The target is a DUF1934 domain-containing protein from Bacillus.

Target sequence: MMKNGVPVQIHVHNVIQQGDDQNVIEFWTTGYYSTKDGATYIQYEEEHDFGHVKSLLKWTENELYIMRSGAVKMRQRFIEQQQTISNYETQYGTFRLATLTKSLGISTNQTDNRGTLKVHYDLNIGEEKHVHTLTIEYKEEQS

Starting nanobody binder, numbered sequentially along the chain: EVQLVESGGGVVQPGGSLRLSCVASRITVIRSAMAWYRQTPGNQRDWLATIGLYNIKFYADSVKGRFTVSRDNAKNTVYLQMNSLRPEDTALYYCRDERSGYWGQGTLVTVSS

Backbone model:
């Protein structure tokens, strides 16, 4: 459990383009930040389309994982200019995810426990194709 | 509180088509998995179709190929297009927000000659 990490405020902003439709998913939440064995972790909870999930972000200098568990189960691996394959599991079935990372920007300040993750990627799932521009910002929570 | 209002039900001949609408308030349909169910008297509600966050769509075998789920995010509305309707499709049709578990009040579809 990541309960014993540094409390952080988290801002998630995702622009999803599908054909001519553009939709924005944006929210603020709190979670925990930690480091272990050369990797950085952020854990928070969110309401996803089928319900409540725990989200875990893990990154190093050149790759990012986003993992969700609860009402859905998914794991996406982002490596700049590479396609990765994973599954999206729901109560109605499992879909294959093909994630093509166009760019991955990681800008962090470990002295202040803050940072910005930016991921621009294509997602293919079933017969659907989206373009995502995902920005996640975190900042140590002031009590 | 989530509110879901179905409309578009009515009487139609076998082989006909009908489009149901579900207008949502106090949620944004793009952020939820939205589903359609139907119920005949004395029976449990049967799941028909669901549209999820990634516009991925799921269908029960009984309606696959005849029913299409979709949504219009600008109108905060989910649709069920029903084609090639049969007498056994006669039921009360409900939409449901799978994220919150809330149900609409339903719209009646009658398929008879």
């Amino acid at each position: 459990m990541m309960k014993n990490g540094v409390p952080v405020q988290i801002h998630v902003h995702n622009v999803i383009q599908q054909g001519d439709d553009q939709n924005v998913i944006e929210f603020w939440t709190t979670g925990y930040y930690s480091t272990k064995d050369g990797a950085t972790y952020i854990q928070y909870e969110e309401e996803h389309d089928f319900g409540h999930v725990k989200s875990l972000l893990k990154w190093t200098e050149n790759e990012l994982y986003i993992m969700r568990s609860g009402a859905v189960k998914m794991r996406q691996r982002f490596i700049e200019q590479q396609q990765t394959i994973s599954n999206y599991e729901t109560q109605y079935g499992t879909f294959r995810l093909a994630t093509l990372t166009k760019s991955l920007g990681i800008s962090t300040n470990q002295t202040d426990n803050r940072g910005t993750l930016k991921v621009h990627y294509d997602l293919n799932i079933g017969e659907e194709k989206h373009v995502h521009t995902l920005t996640i910002e975190y900042k140590e929570e002031q009590s | 509180e989530v509110q879901l209002v179905e409309s578009g039900g009515g009487v139609v001949q076998p082989g006909g088509s009908l489009r149901l609408s579900c207008v949502a308030s106090r949620i944004t349909v793009i952020r939820s998995a939205m589903a359609w169910y139907r119920q005949t008297p004395g029976n449990q509600r049967d799941w028909l179709a669901t549209i999820g966050l990634y516009n991925i769509k799921f269908y029960a075998d009984s309606v696959k190929g005849r029913f299409t789920v979709s949504r219009d995010n600008a109108k905060n509305t989910v649709y069920l297009q029903m084609n090639s309707l049969r007498p056994e499709d006669t039921a009360l049709y409900y939409c449901r927000d799978e994220r919150s578990g809330y149900w609409g009040q339903g719209t009646l579809v009658t398929v008879s000659s």

Every structure and outcome here is a computed prediction, with no laboratory measurement behind it.

Step 1. In the binder, framework residue A35 grazes target Y92, while N55 in CDR2 rests against target Q18 and E128. How do A35Y and N55H change predicted affinity?

Result: They lower it sharply, so the starting design remains the current lead. H55 hydrogen-bonds to target Q18 and N23, and Y35 makes only glancing contacts. The pose shifts, and packing against target N23, D49 and F50 is lost elsewhere, which may outweigh the new bonds.

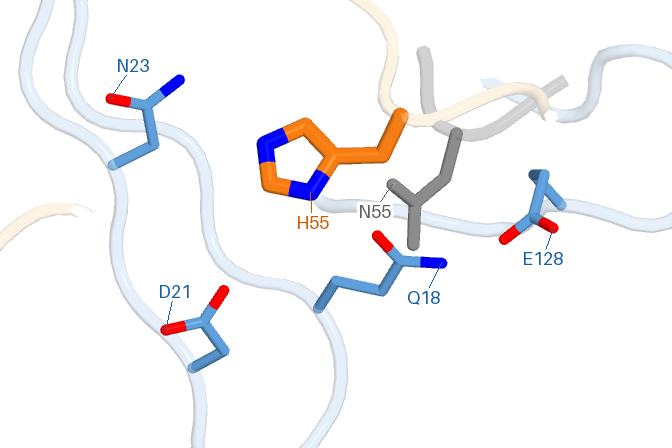
N55H near target Q18, D21, N23 and E128, with the old side chain gray, the new one orange and target residues blue. Throughout, dashed lines are the polar contacts of just the one model drawn; a bond that most other predictions lack is treated as absent in the text.

Step 2. Binder A33 in CDR1 touches target F50 and pairs backbones with D49. Binder Y54 lies against target Y88, L123, I125, H130 and H132, and binder I56 against Y88, F95 and I125. Are A33S, Y54L and I56Q a gain-of-affinity combination?

Result: No, predicted affinity falls, and the edits are dropped. S33 and Q56 both hydrogen-bond to target D49, but L54 packs only against H130 and Q56 only against F95. Polar glutamine may be a poor match for this largely hydrophobic patch.

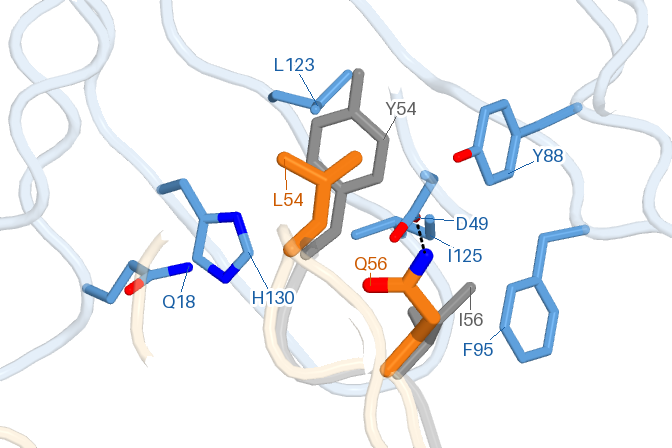
Y54L and I56Q among target D49, Y88, F95, I125 and H130.

Step 3. Binder R99 in CDR3 contacts target E47 and D49, hydrogen-bonding to the E47 backbone, while binder A35 just reaches target Y92. Could A35Y with R99Y give a tighter hold?

Result: No, the modelled hold stays similar, and the current lead stands. Y99 still leans on target E47, and binder N73 switches its hydrogen bond from target N23 to D21. Tyrosine seems tolerable at position 35, which casts suspicion on N55H in step 1.

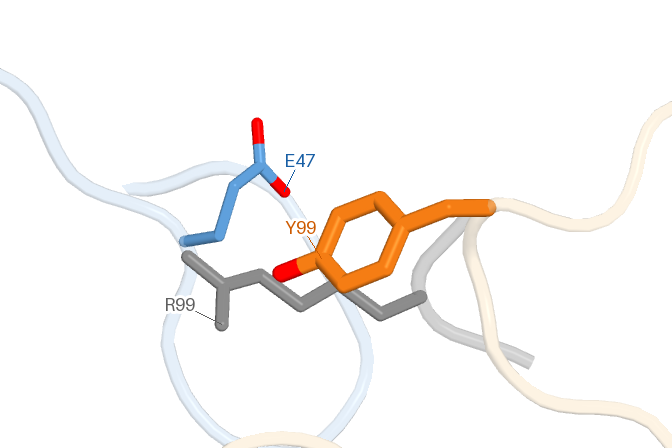
R99Y beside target E47, with the old binder laid onto the new pose.

Step 4. Binder R31 in CDR1 and L53 in CDR2 both touch target I25, and L53 also meets target D49 through packing and a backbone hydrogen bond. Does the nanobody bind better with R31D and L53I?

Result: No, it is predicted to bind worse, and neither edit is kept. D31 only brushes target I25 and D49, while I53 retains just the D49 packing. An added acid near D49, or branching close to the backbone at position 53, could be responsible.

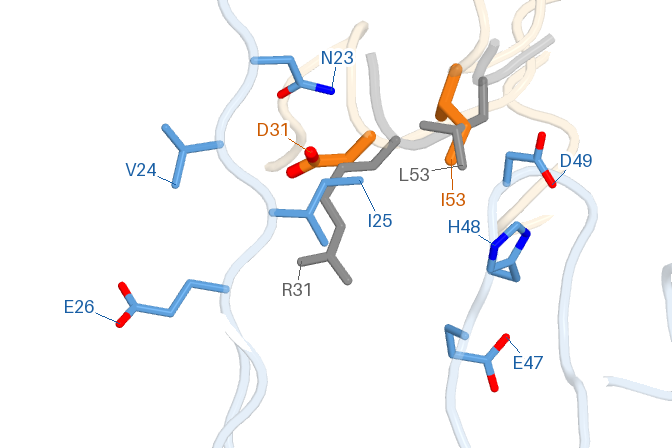
L53I and R31D near target I25, E47, H48 and D49.

Step 5. In the binder's CDR3, E98 hydrogen-bonds to target Y92, and R99 lies along target E47 and D49. How, do E98L and R99S change binding?

Result: They erode predicted binding and are discarded. L98 trades the hydrogen bond for packing against target F50, and S99 bonds to the backbone of target H48. Losing the polar partner for Y92 is a plausible cost, though the two edits cannot be separated.

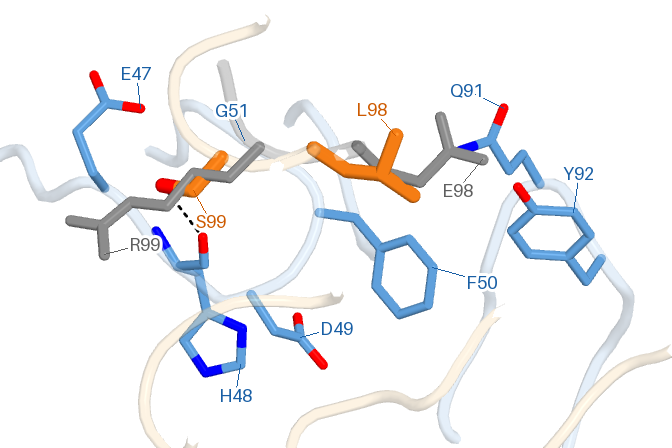
R99S and E98L near target E47, H48, D49, F50 and Y92.

Step 6. Binder T50 sits against target F50 and Y92, binder G52 skims target D49, and binder L53 contacts target I25 and D49. What do T50S, G52D and L53F do to predicted affinity?

Result: They lower it greatly, leaving the current lead in place. S50 hydrogen-bonds to target Y92, and F53 preserves the leucine's contacts. D52 touches target F50 but brings its negative charge close to D49. Such a short side chain may have little freedom to ease the repulsion, although the other edits could contribute.

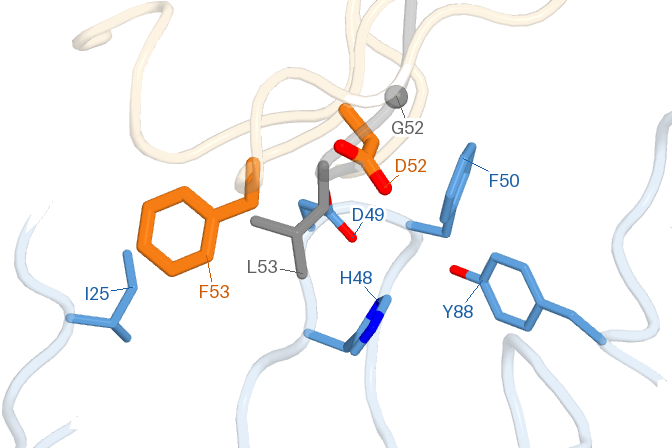
L53F and G52D beside target I25, D49, F50 and Y88.

Step 7. Binder A35 has only a marginal contact with target Y92, whereas binder L53 nestles against target I25 and D49. Do A35L and L53V bring a gain in affinity?

Result: No, computed affinity drops steeply, and both are set aside. The new residues keep their predecessors' contacts, while binder I30 and A33 lose packing against target N23 and D49, respectively. The contacts hardly explain so large a fall. Valine, like isoleucine in step 4, branches at the beta carbon, which may strain this part of the loop.

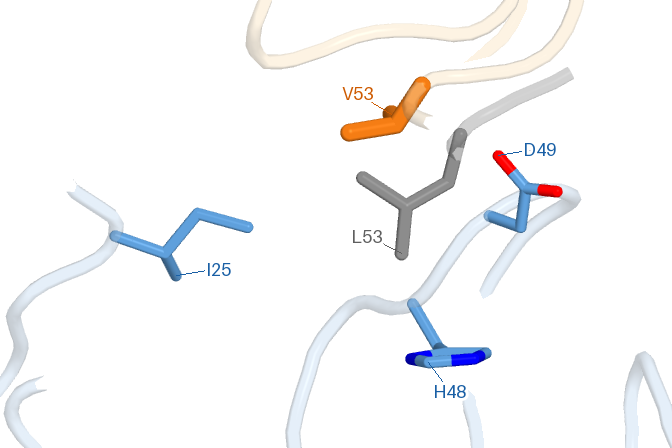
L53V beside target I25, H48 and D49.

Step 8. Binder Y54 spans target Y88, L123, I125, H130 and H132, and binder F58 in CDR2 covers target T90, Y92 and F95. Could Y54W and F58M tighten the hold?

Result: No, the expected hold is about the same, so the current lead is unchanged. W54 adds target M74 to the tyrosine's partners, and M58 lies against target F50, Y92 and F95. Both positions appear to accept another hydrophobic shape, with no evident reward for a larger ring at 54.

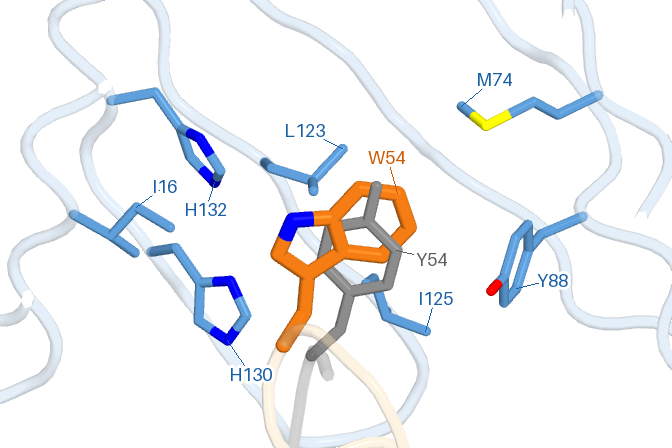
Y54W among target M74, Y88, L123, I125, H130 and H132.

Step 9. Binder L53 rests on target I25 and D49, and its neighbor Y54 combines broad packing with a backbone hydrogen bond to target H130. Does the nanobody bind better with L53N and Y54A?

Result: Yes, predicted binding improves, and this becomes the current lead. N53 retains the leucine's contacts, while A54 only skims the target. Binder I56 now reaches target L123, and binder K57 gains a hydrogen bond to target Q18 and packing against E128. Removing the ring may let CDR2 settle differently, but neither edit can be credited alone.

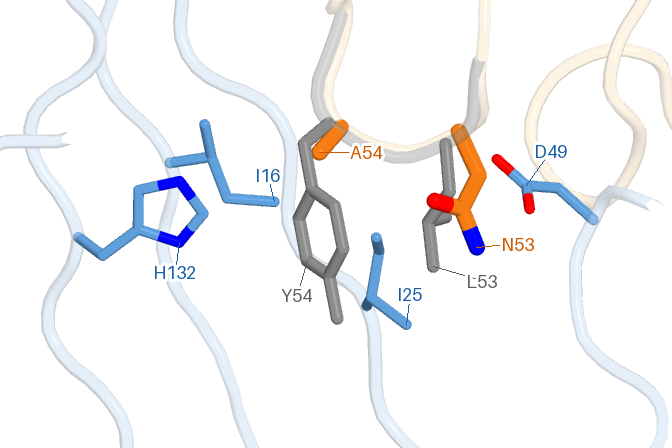
Y54A and L53N near target I16, I25, D49 and H132, with the old binder laid onto the new pose.

Step 10. In the current lead, N55 hydrogen-bonds to target N23 and, through its backbone, to H130. Binder I56 touches target L123 and I125. What is the effect of N55G and I56L on binding?

Result: They leave modelled binding much as it is and are not adopted. G55 gives up both bonds, but L56 adds contact with target H130, and binder R71 bonds to target N23. The gains and losses may cancel.

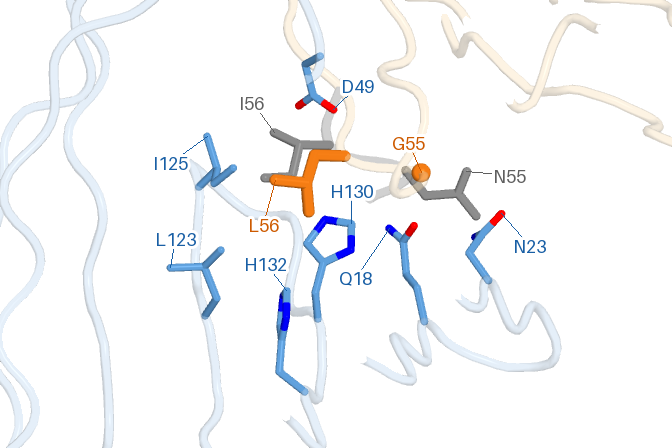
I56L and N55G near target N23, L123, I125 and H130.

Step 11. Binder G52 grazes target D49, binder N55 bonds to target N23 and H130, and binder F58 now contacts target F50, Y88, F95 and I125. How do G52E, N55G and F58L change predicted affinity?

Result: They raise it, and all three enter the current lead. E52 packs against target F50 and Y88 and hydrogen-bonds to Y88. L58 meets target Y88, Y92 and F95, G55 makes little contact, and binder A33 loses its backbone bond to target D49. Glutamate also sits near that acid, but its extra reach may buy a bond that aspartate lacks in step 6. Its share of the gain is not isolated.

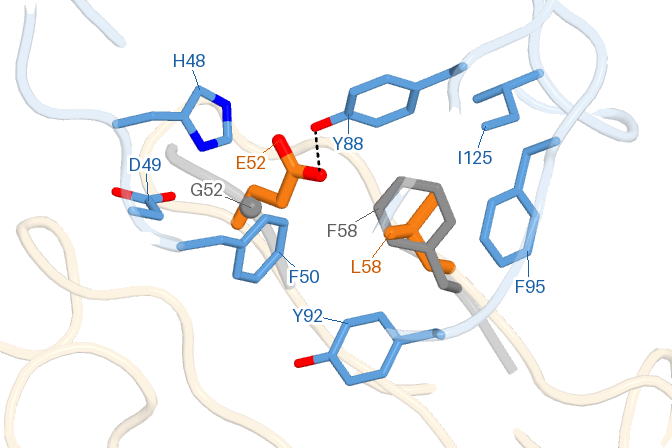
F58L and G52E among target D49, F50, Y88, Y92 and F95.

Step 12. Binder L58 lies against target Y88, Y92 and F95, while binder Y59 lightly touches target F95 and E128. Are L58V and Y59D a gain-of-affinity pair?

Result: No, they reduce predicted affinity and are dropped. V58 no longer reaches target Y88, and D59 only brushes F95. Valine may be too short for this aromatic cluster, and an acid may be unwelcome in the vicinity of target E128.

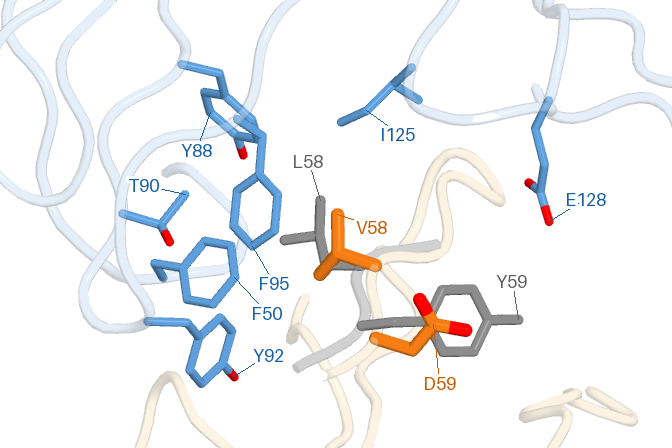
L58V and Y59D near target Y88, Y92, F95 and E128.

Step 13. Binder N53 bonds through its backbone to target D49, and binder I56 rests on target I125. Could N53S and I56L give a tighter hold?

Result: Yes, the computed hold is tighter, making this the current lead. S53 bonds to target D49 through both side chain and backbone, and its backbone also reaches N23. L56 adds target Y88. Elsewhere, binder I30 engages target N23, and binder R71 forms a salt bridge with target D21. The small hydroxyl seems well suited to D49, though the leucine may share the credit.

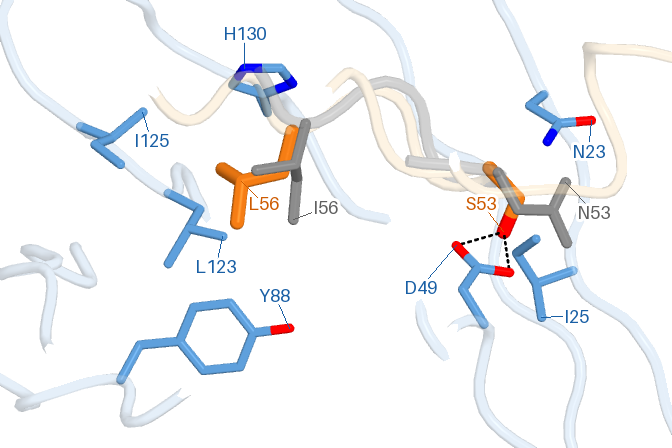
N53S and I56L near target N23, D49, Y88 and I125.

Step 14. Binder E52 lies against target F50 and hydrogen-bonds to Y88, while binder R99 now forms a salt bridge with target D49. Does the nanobody bind better with E52L and R99K?

Result: No, predicted binding is worse, and the current lead stays. L52 packs against target D49, F50 and Y88 but has no polar group to offer the tyrosine. K99 makes only a backbone bond with D49, and binder I30 loses target N23. The missing polar links probably outweigh any relief from charge repulsion.

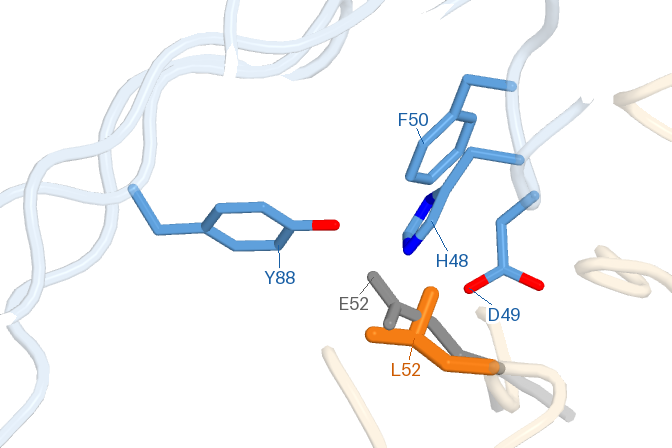
E52L beside target H48, D49, F50 and Y88.

Step 15. Binder S32 in CDR1 just reaches target D49, the salt-bridge partner of binder R99. How do S32V and R99K alter binding?

Result: They leave predicted binding about the same and are not carried forward. V32 remains peripheral, and K99 has no stable target contact. The salt bridge therefore looks dispensable, which points to E52L as the likelier cause of the loss in step 14.

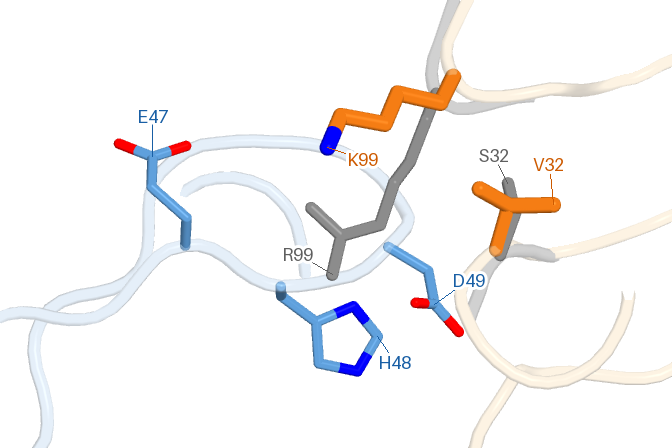
R99K and S32V near target E47, H48 and D49.

Step 16. Binder L56 contacts target Y88 and I125, and binder K57 forms a salt bridge with target E128. How does predicted affinity respond to L56N and K57T?

Result: It falls, so neither edit is kept. N56 retains target I125 but loses Y88, and T57 replaces the salt bridge with hydrogen bonds to E128. Binder I30 and S53 also let go of target N23. As in step 2, an amide at 56 may suit the patch poorly, and the lost charge pair could add to the cost.

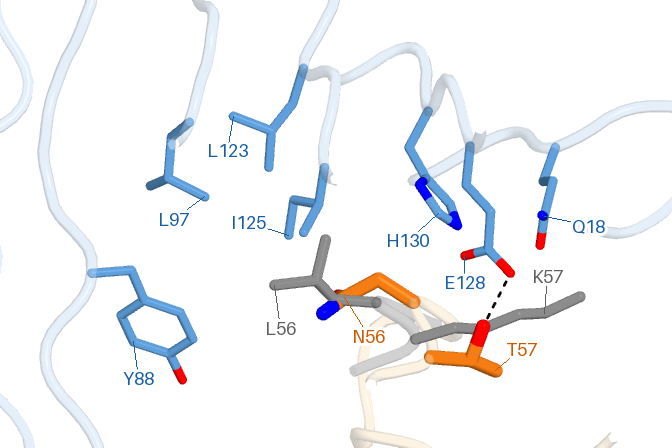
L56N and K57T near target Y88, I125, E128 and H130.

Step 17. Binder E52 engages target F50 and Y88 close to the like-charged D49, which pairs with binder R99. Do E52K and R99G bring a gain in affinity?

Result: No, expected affinity decreases, and the current lead stands. K52 packs against target D49 and F50 and still hydrogen-bonds to Y88, but no longer packs against it. G99 scarcely meets the target, and binder I30 and S53 lose their bonds to target N23. Fit at 52 may matter more than complementary charge, although glycine could also loosen CDR3.

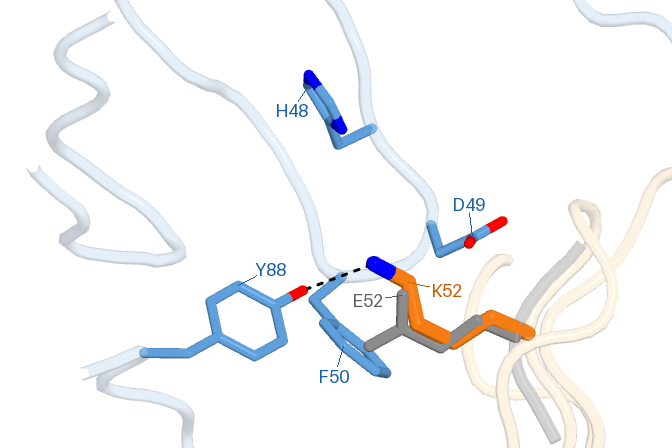
E52K beside target H48, D49, F50 and Y88.

The best design overall comes from step 13. It carries G52E, L53S, Y54A, N55G, I56L and F58L, all in CDR2, and is predicted to bind far better than the start, with a confidently modelled interface.

Final sequence: EVQLVESGGGVVQPGGSLRLSCVASRITVIRSAMAWYRQTPGNQRDWLATIESAGLKLYADSVKGRFTVSRDNAKNTVYLQMNSLRPEDTALYYCRDERSGYWGQGTLVTVSS

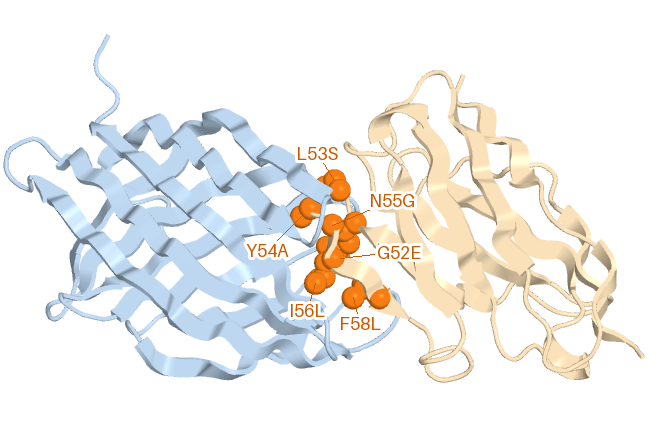
The whole final complex, with the target pale blue, the binder pale orange and side chains that differ from the start as orange spheres.

The predictions favor a binder whose CDR2 fits closely around target D49 and the aromatic cluster of F50, Y88, Y92 and F95. In the binder, that means glutamate at 52 to reach target Y88, a small hydrogen-bond donor at 53 for target D49, and hydrophobic side chains such as leucine at 56 and 58. Small residues suffice at 54 and 55, and lysine at 57 complements target E128. Around this core, binder W47, T50 and E98 hold target Y92, binder A33 rests on target D49 and F50, binder I30 meets target N23, and binder R71 and N73 engage target D21. Binder position 99 appears comparatively tolerant.

The predictions disfavor designs with beta-branched or aromatic residues at binder position 53, histidine at 55, amides at 56, valine at 58, or aspartate, leucine or lysine at 52, as well as those that give up K57 or E98. Because every edit is tested alongside others, these preferences are inferences from combinations.